# Fitting a nanobody to a GntR-type domain

A protein surface made of helices and loops poses a mixed chemical problem. A binder must cover nonpolar atoms while finding partners for the charged and polar groups it takes out of water. Here the target is an HTH GntR-type domain-containing protein from Streptosporangiaceae, and the binder is a 121-residue nanobody. All structures, and the effects of all mutations, are computed rather than measured.

Target sequence: MARYVEHTRTWEFDEDRSRWEQILEVLNQRIDSGEWGPKFKISEVKLMEEFGVARPTIRKAMERLRSAGKIYTVPNLGSFVKTGSEAE

Starting nanobody: QVQLVESGGGVVQPGRSLRLSCAASGFTFYSGYMGWYRQAPGKQRELVARIFSNTGRTNYADSVKGRFTISRDNSKNTMYLQMNSLKPEDTAVYYCAAVEYRFGGKEETHWGQGTQVTVSS

Backbone model:
């Protein structure tokens, strides 16, 4: 019997807006709400799996977070949340 | 269909403890959070504590920090609120909520029916 990994929320993109912009909205909400607190390491692979998109799409959303000062990148370690609401 | 059922409320003396439970059913894995809100007579509903689905990080209202602890058991889709050192000011109806993020900055909220907590001498 095959075991399916169910589920995770299925994201349904609006067709009249780019996918990276819609993803960026969710990532901003995670940072602003404190779901992703300061120093949280953001995994591009996990985001690709979650949203069902290719890495360039994730990277475009991440670059906008970086240029907005919400995340920073440490060479060889990854990308981390710079600002965010306090959470435990 | 998401359903949330609270339990564990009651009447207790100041300084005592209660543990609230929220059993969730009819939902899949959320991008968002589950939380406890409370509403005292004549006041607006306020967030007491929440726990984020993806990270397990928590937020607490300042009035309950150090006294209340939110936790969850993902295998049972059940969230708990341990309430220690209860004060009369904690008297309220406590509501379980499941909040799901949507594109466009929207949130979809599912509420339980509430459980009464009364702290009196």
């Amino acid at each position: 019997m095959a075991r399916y990994v169910e589920h995770t929320r299925t994201w349904e993109f609006d067709e009249d807006r780019s996918r990276w912009e819609q993803i960026l909205e969710v990532l901003n909400q995670r940072i602003d709400s404190g779901e992703w607190g300061p120093k949280f390491k953001i995994s591009e692979v996990k985001l690709m799996e979650e949203f069902g998109v290719a890495r360039p799409t994730i990277r475009k959303a991440m670059e906008r977070l970086r240029s907005a000062g919400k995340i920073y990148t440490v060479p060889n370690l990854g990308s981390f949340v710079k600002t965010g609401s306090e959470a435990e | 269909q998401v359903q949330l059922v609270e339990s564990g409320g009651g009447v207790v003396q100041p300084g005592r403890s209660l543990r609230l439970s929220c059993a969730a059913s009819g939902f899949t894995f959320y991008s968002g959070y589950m939380g406890w809100y409370r509403q005292a007579p004549g006041k607006q509903r306020e967030l007491v504590a929440r726990i984020f689905s993806n990270t397990g990080r928590t937020n607490y209202a300042d009035s309950v920090k150090g006294r209340f602890t939110i936790s969850r058991d993902n295998s049972k889709n059940t969230m708990y609120l341990q309430m220690n050192s209860l004060k009369p000011e904690d008297t309220a109806v406590y509501y379980c909520a499941a909040v799901e993020y949507r594109f466009g900055g929207k949130e979809e909220t599912h509420w339980g029916q509430g459980t009464q907590v009364t702290v009196s001498s």

Numbering runs sequentially along each chain, not by an antibody convention. Mutations are always in the binder, within its loops CDR1, CDR2 and CDR3. Each trial modifies the current lead, the best design so far.

## Trial 1: F27N+T58Y

CDR1 trades a phenylalanine for asparagine, and CDR2 a threonine for tyrosine. The starting design has no reliable placement on the target, so the old contacts are unknown. The variant gives a predicted gain in affinity and becomes the current lead.

Binder N27 hydrogen-bonds to target T8, while binder Y58 rests against target E88 and shares a backbone-to-backbone hydrogen bond with it. Either mutation, or both, may help settle the complex.

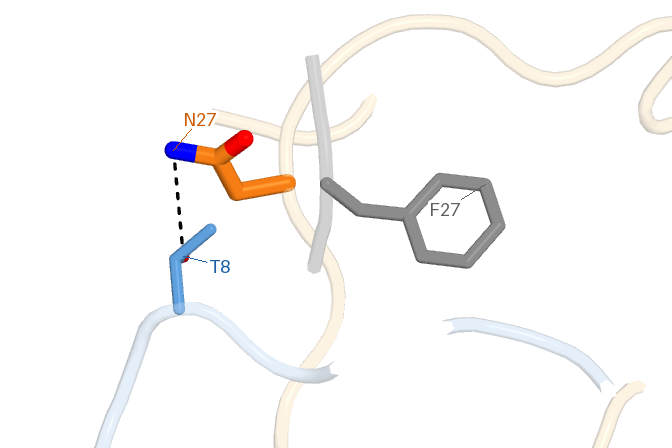
F27N beside target T8, with the old side chain gray, the new one orange and the target blue. The close-ups each come from a single predicted structure, whose polar contacts are dashed; some don't hold up in repeat predictions, and the text doesn't count them.

## Trial 2: Y101D

Y101 in CDR3, which lies against target Q29, becomes aspartate. Checked computationally, this looks like a major downgrade, and the tyrosine stays. The variant has no dependable placement. A short, charged side chain probably cannot replace the ring's broad packing surface.

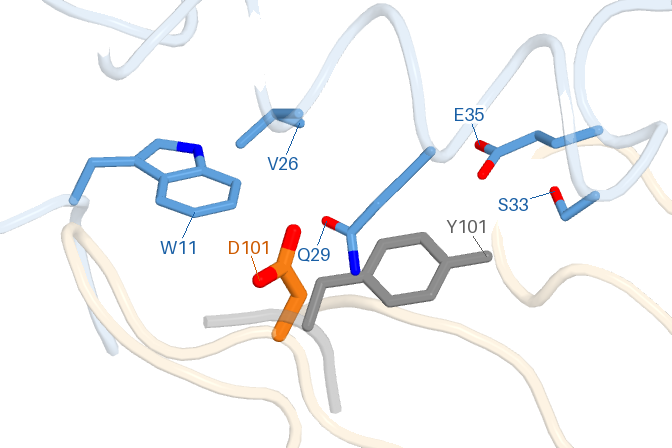
Y101D laid onto the earlier design's pose, with target W11, V26, Q29, S33 and E35.

## Trial 3: G32A

G32 in CDR1, which has no consistent target contact, gains a methyl group. In this variant, predicted binding is stronger than in the current lead, and the mutation is kept.

Binder A32 only grazes target E35, but other contacts shift. Binder F29 moves from target R9 and W11 to H7, and binder N27 loses its bond to target T8. Target R9 now meets binder Y30 and hydrogen-bonds to the backbone of binder Y101. Alanine, less flexible than glycine, may act by shaping the loop.

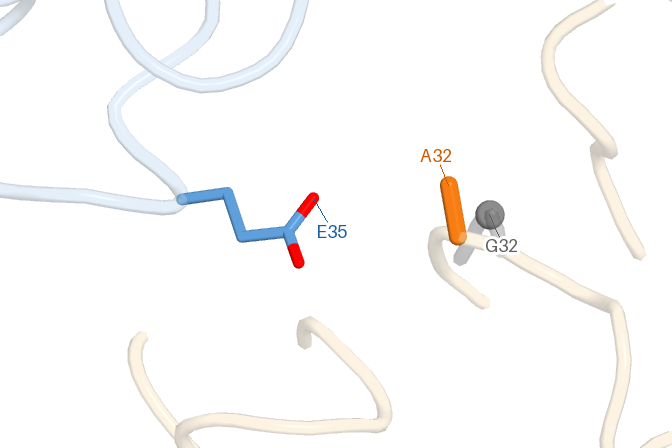
G32A with target E35.

## Trial 4: F52S

F52 in CDR2, which covers target S33, G34 and E35, becomes serine. When this mutation enters the current lead, predicted binding declines sharply, so it is dropped. No convincing complex emerges. Target G34 has no side chain, leaving backbone exposed that a flat ring can cover and serine probably cannot.

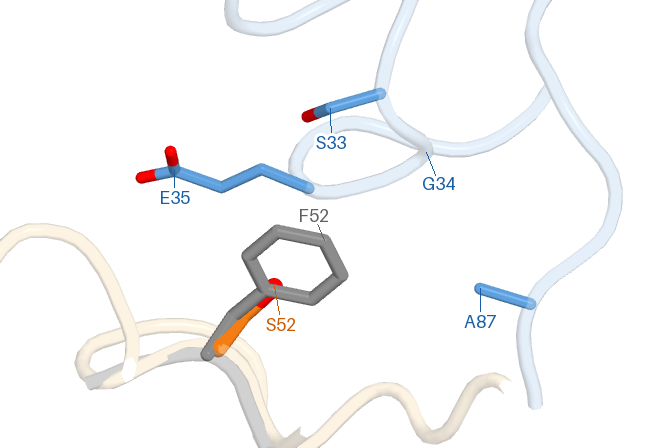
F52S laid onto the earlier design's pose, with target S33, G34, E35 and A87.

## Trial 5: N54H

Histidine replaces N54, a CDR2 residue that brushes target E35. The predicted outcome is essentially no change in affinity, and the current lead stands. Binder H54 lies against target E6, while binder F29 loses contact with target H7. The two changes may offset each other.

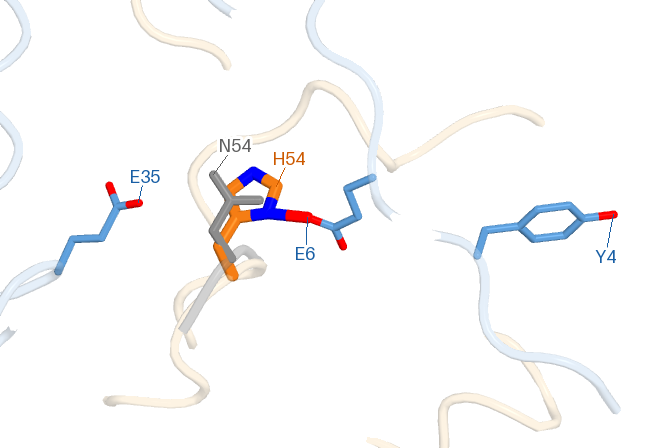
N54H with target Y4, E6 and E35.

## Trial 6: F52M

Methionine replaces the binder ring that covers target S33, G34 and E35. Under this variant, interaction is expected to be strongly disfavored, and F52 remains. The binder cannot be placed reliably. Since both serine and methionine fare badly, the site seems to need a flat, rigid shape beyond mere hydrophobicity.

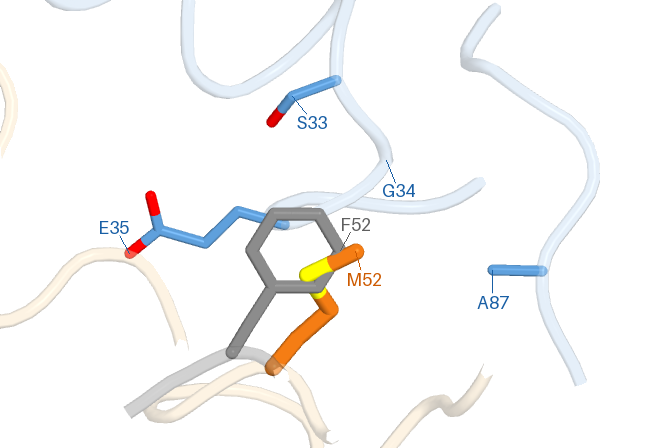
F52M with target S33, G34, E35 and A87.

## Trial 7: F29W+R50K+N59D

In CDR1, F29 rests on target H7. In CDR2, R50 hydrogen-bonds to the backbone of target S33, and N59 lightly contacts target S33, E86 and A87. The variant gives a predicted loss of affinity and is set aside.

Binder W29 still meets target H7, but binder K50 only skims target S33, and binder D59 keeps faint contact with just target E86 and A87. The lost hydrogen bond, or a new negative charge near target E86, could be responsible, though neither is tested alone.

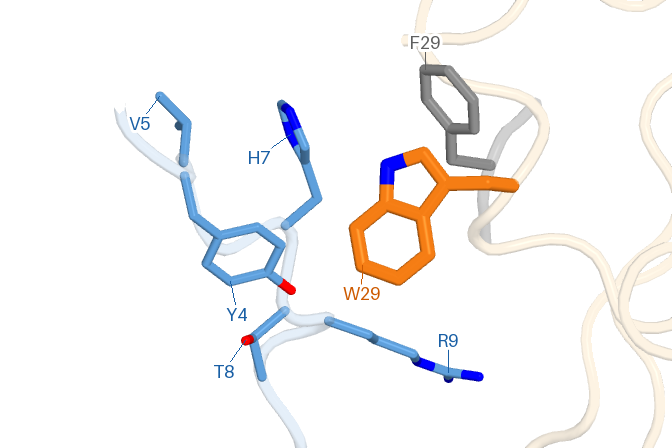
F29W with target Y4, V5, H7, T8 and R9.

## Trial 8: N54H+G104V

Binder N54 brushes target E35, and the backbone of G104 in CDR3 hydrogen-bonds to target E25. By computation, the pair looks like a severe downgrade and is discarded.

No reliable placement remains. Because N54H alone is about neutral, G104V is the likely cause. Branched valine may crowd the target helix or resist a backbone shape that glycine allows.

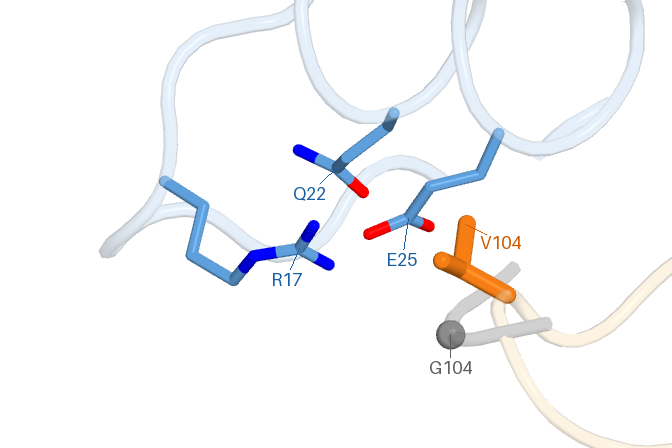
G104V laid onto the earlier design's pose, with target R17, Q22 and E25.

## Trial 9: F29G

This mutation removes the CDR1 ring that rests on target H7. Modelled binding is about as strong as in the current lead, which stays unchanged. Binder G29 makes no persistent target contact, suggesting that the ring adds little. A visible contact need not be an important one.

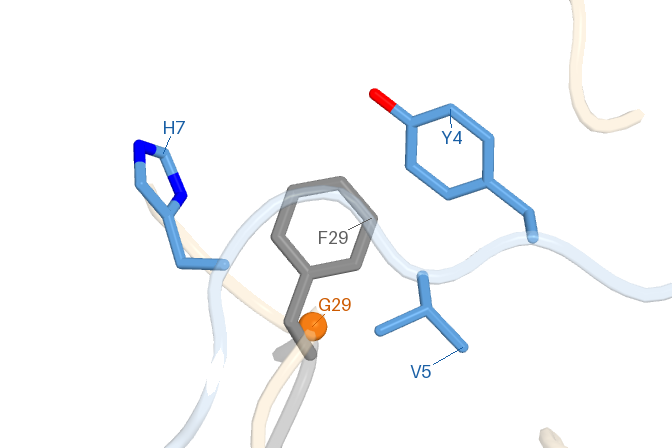
F29G with target Y4, V5 and H7.

## Trial 10: F103P

F103 in CDR3 nestles among target W11, E12, F13, Q22, V26 and F51. When proline is introduced here, predicted binding declines, and phenylalanine is retained. Binder P103 reaches only target W11. Its small ring probably leaves this largely nonpolar pocket underfilled, and it also constrains the backbone.

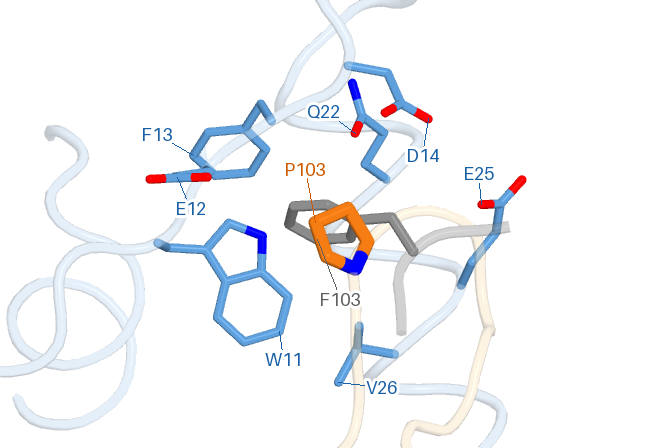
F103P with target W11, E12, F13, D14, Q22, E25 and V26.

## Trial 11: Y58T+F103Y+G105S

Binder Y58 pairs with target E88, binder F103 fills the pocket around target W11, and binder G105 grazes target E25 and Q29. The predicted outcome is a large loss of affinity, so none of the mutations is kept.

The complex is no longer well defined. Burying a tyrosine hydroxyl in the pocket could be costly, as could losing the ring at binder position 58, but the three effects cannot be separated.

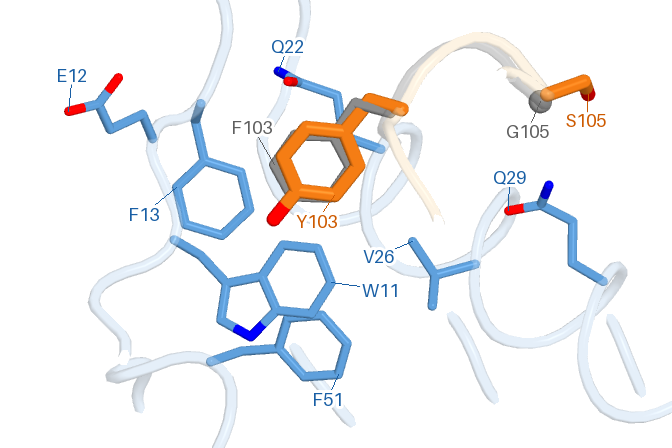
F103Y+G105S with target W11, E12, F13, Q22, V26, Q29 and F51.

## Trial 12: Y30R+Y58M+Y101M

Three binder tyrosines change. Y30 lies against target T8 and R9, and Y58 against target E88. Y101 rests on target Q29 and R30, hydrogen-bonds to target S33, and bonds through its backbone to target R9. Interaction is predicted to be heavily disfavored, and the current lead stands.

The variant finds no trustworthy placement. Lost aromatic packing may contribute, as may repulsion between the new arginine and target R9.

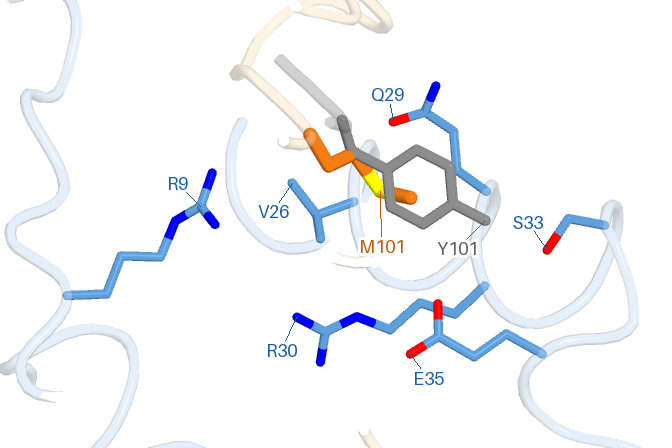
Y101M with target R9, V26, Q29, R30, S33 and E35.

## Trial 13: Y101N+F103T

Small polar residues replace two CDR3 rings: Y101, lying along target Q29 and R30, and F103, in the pocket around target W11. The variant gives a steep predicted loss of affinity and is dropped. Its contacts cannot be assigned with confidence, but neither replacement seems large enough to cover the vacated surface.

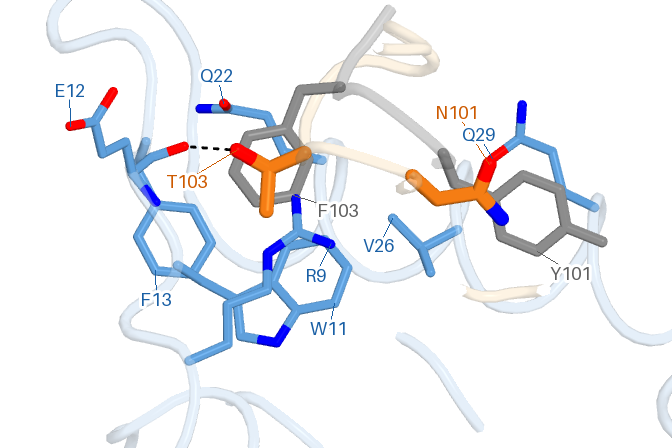
Y101N+F103T with target R9, W11, E12, F13, Q22, V26 and Q29.

## Trial 14: R57L+Y101Q+R102Y

R57 in CDR2 hydrogen-bonds to the backbone of target G34 and A87 and lies along target A87 and E88. Binder Y101 covers target Q29 and R30, while binder R102 sits near the similarly charged target R9. In the computed comparison, this looks like a major downgrade and is rejected.

No credible placement results. Any relief of charge repulsion is apparently outweighed, perhaps because leucine cannot make arginine's hydrogen bonds and glutamine lacks tyrosine's ring.

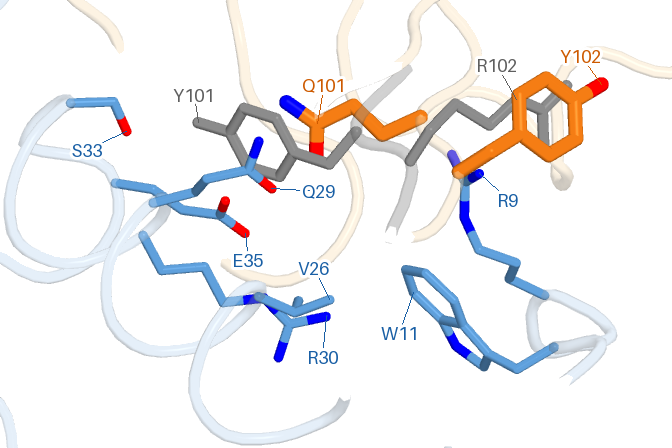
Y101Q+R102Y with target R9, W11, V26, Q29, R30, S33 and E35.

## Trial 15: G56D

G56 in CDR2, in faint contact with target E88, becomes aspartate. Predicted binding is stronger than in the current lead, and the mutation is carried forward. Binder D56 still only brushes target E88, and binder F29 loses contact with target H7. These contacts do not explain the gain.

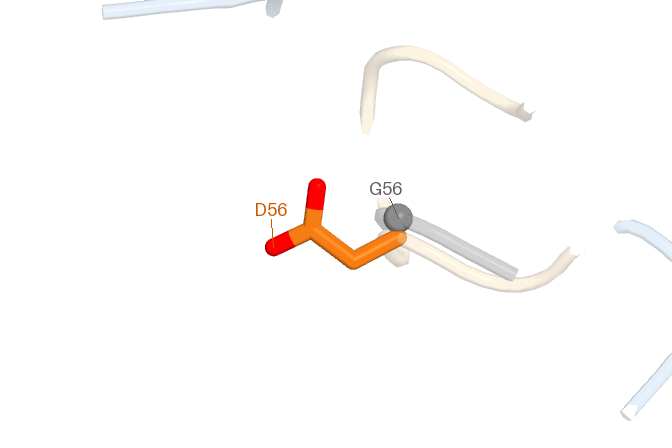
G56D, with no target residue close enough to be drawn.

## Trial 16: F29S+R102K+G105S

Binder F29 now has no regular partner, binder R102 lies near target R9, and binder G105 skims target E25 and Q29. When these mutations are introduced, predicted binding improves, and the variant becomes the current lead.

Binder S29 grazes target V5 and H7, while binder K102 and S105 keep their predecessors' neighbors. Binder T55 loses a hydrogen bond to the backbone of target E35. Nothing here clearly accounts for the improvement, and no single mutation can be credited.

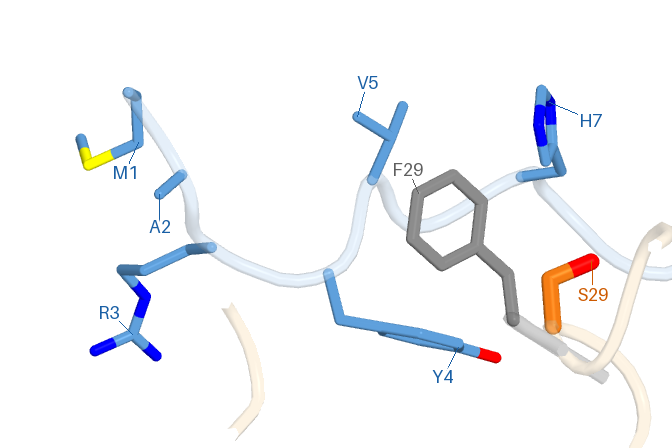
F29S with target M1, A2, R3, Y4, V5 and H7.

## Trial 17: N59L+Y101H

Binder N59 now hydrogen-bonds to the backbone of target S33 and rests on target A87. Binder Y101 keeps its contacts with target R9, Q29 and R30 and hydrogen-bonds to target S33 and E35. The predicted outcome is a loss of affinity, and the pair is not adopted.

Binder L59 lies against target S85, E86 and A87. Binder H101 retains most of tyrosine's partners and adds target V26, but neither new residue bonds to target S33. Elsewhere, binder Y33 meets target S33, and the backbones of binder K102 and G104 bond to target Q29. Binder R57 loses its bond to target A87, and both it and binder Y58 lose packing against target E88. The lost interactions plausibly outweigh the new ones.

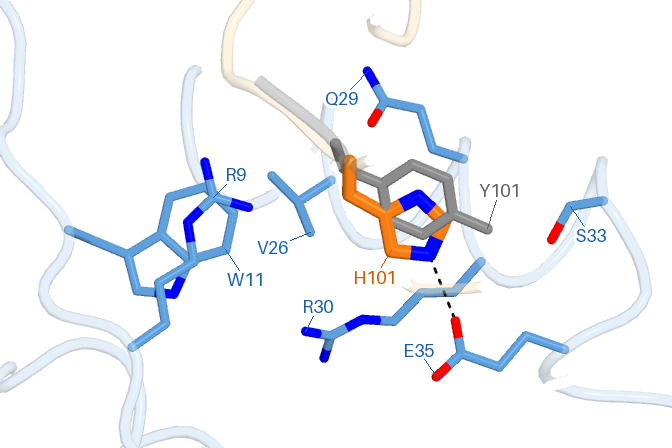
Y101H with target R9, W11, V26, Q29, R30, S33 and E35.

## What this target asks of a binder

The best design carries F27N+F29S+G32A+G56D+T58Y+R102K+G105S. It is predicted to bind far better than the start, with moderate confidence in the modelled interface.

Final sequence: QVQLVESGGGVVQPGRSLRLSCAASGNTSYSAYMGWYRQAPGKQRELVARIFSNTDRYNYADSVKGRFTISRDNSKNTMYLQMNSLKPEDTAVYYCAAVEYKFGSKEETHWGQGTQVTVSS

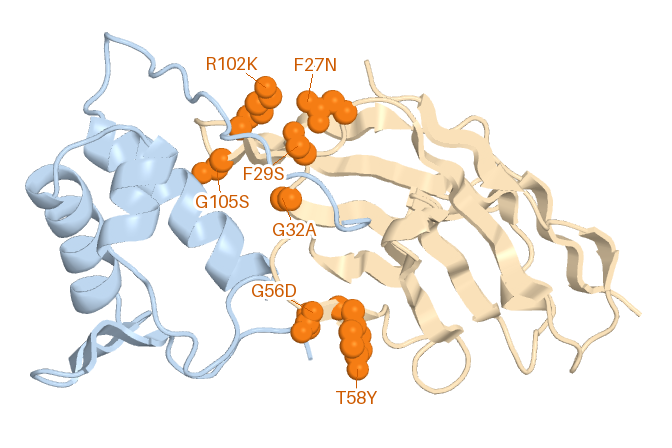
The final complex, with the target pale blue, the binder pale orange and side chains that differ from the start as orange spheres.

The predictions favor three aromatic anchors on the binder. F52 covers target S33, G34 and E35. Y101 lies along target Q29 and R30 while hydrogen-bonding to target S33 and E35. F103 fills the pocket lined by target W11, F13, V26 and F51.

Polar contacts surround these rings, although their individual worth is less certain. Binder R50, R57 and N59 hydrogen-bond to the target backbone, binder Y58 pairs with target E88, and binder E100 forms a salt bridge with target R9. The backbones of binder G104 and K106 bond to target E25 and Q29, respectively.

Elsewhere on the binder, the predictions favor alanine at 32, aspartate at 56 and probably glycine at 104, while position 29 needs no ring. They argue against removing the hydrogen bonds to target S33 and, most clearly, against replacing the aromatic anchors with smaller or more flexible side chains.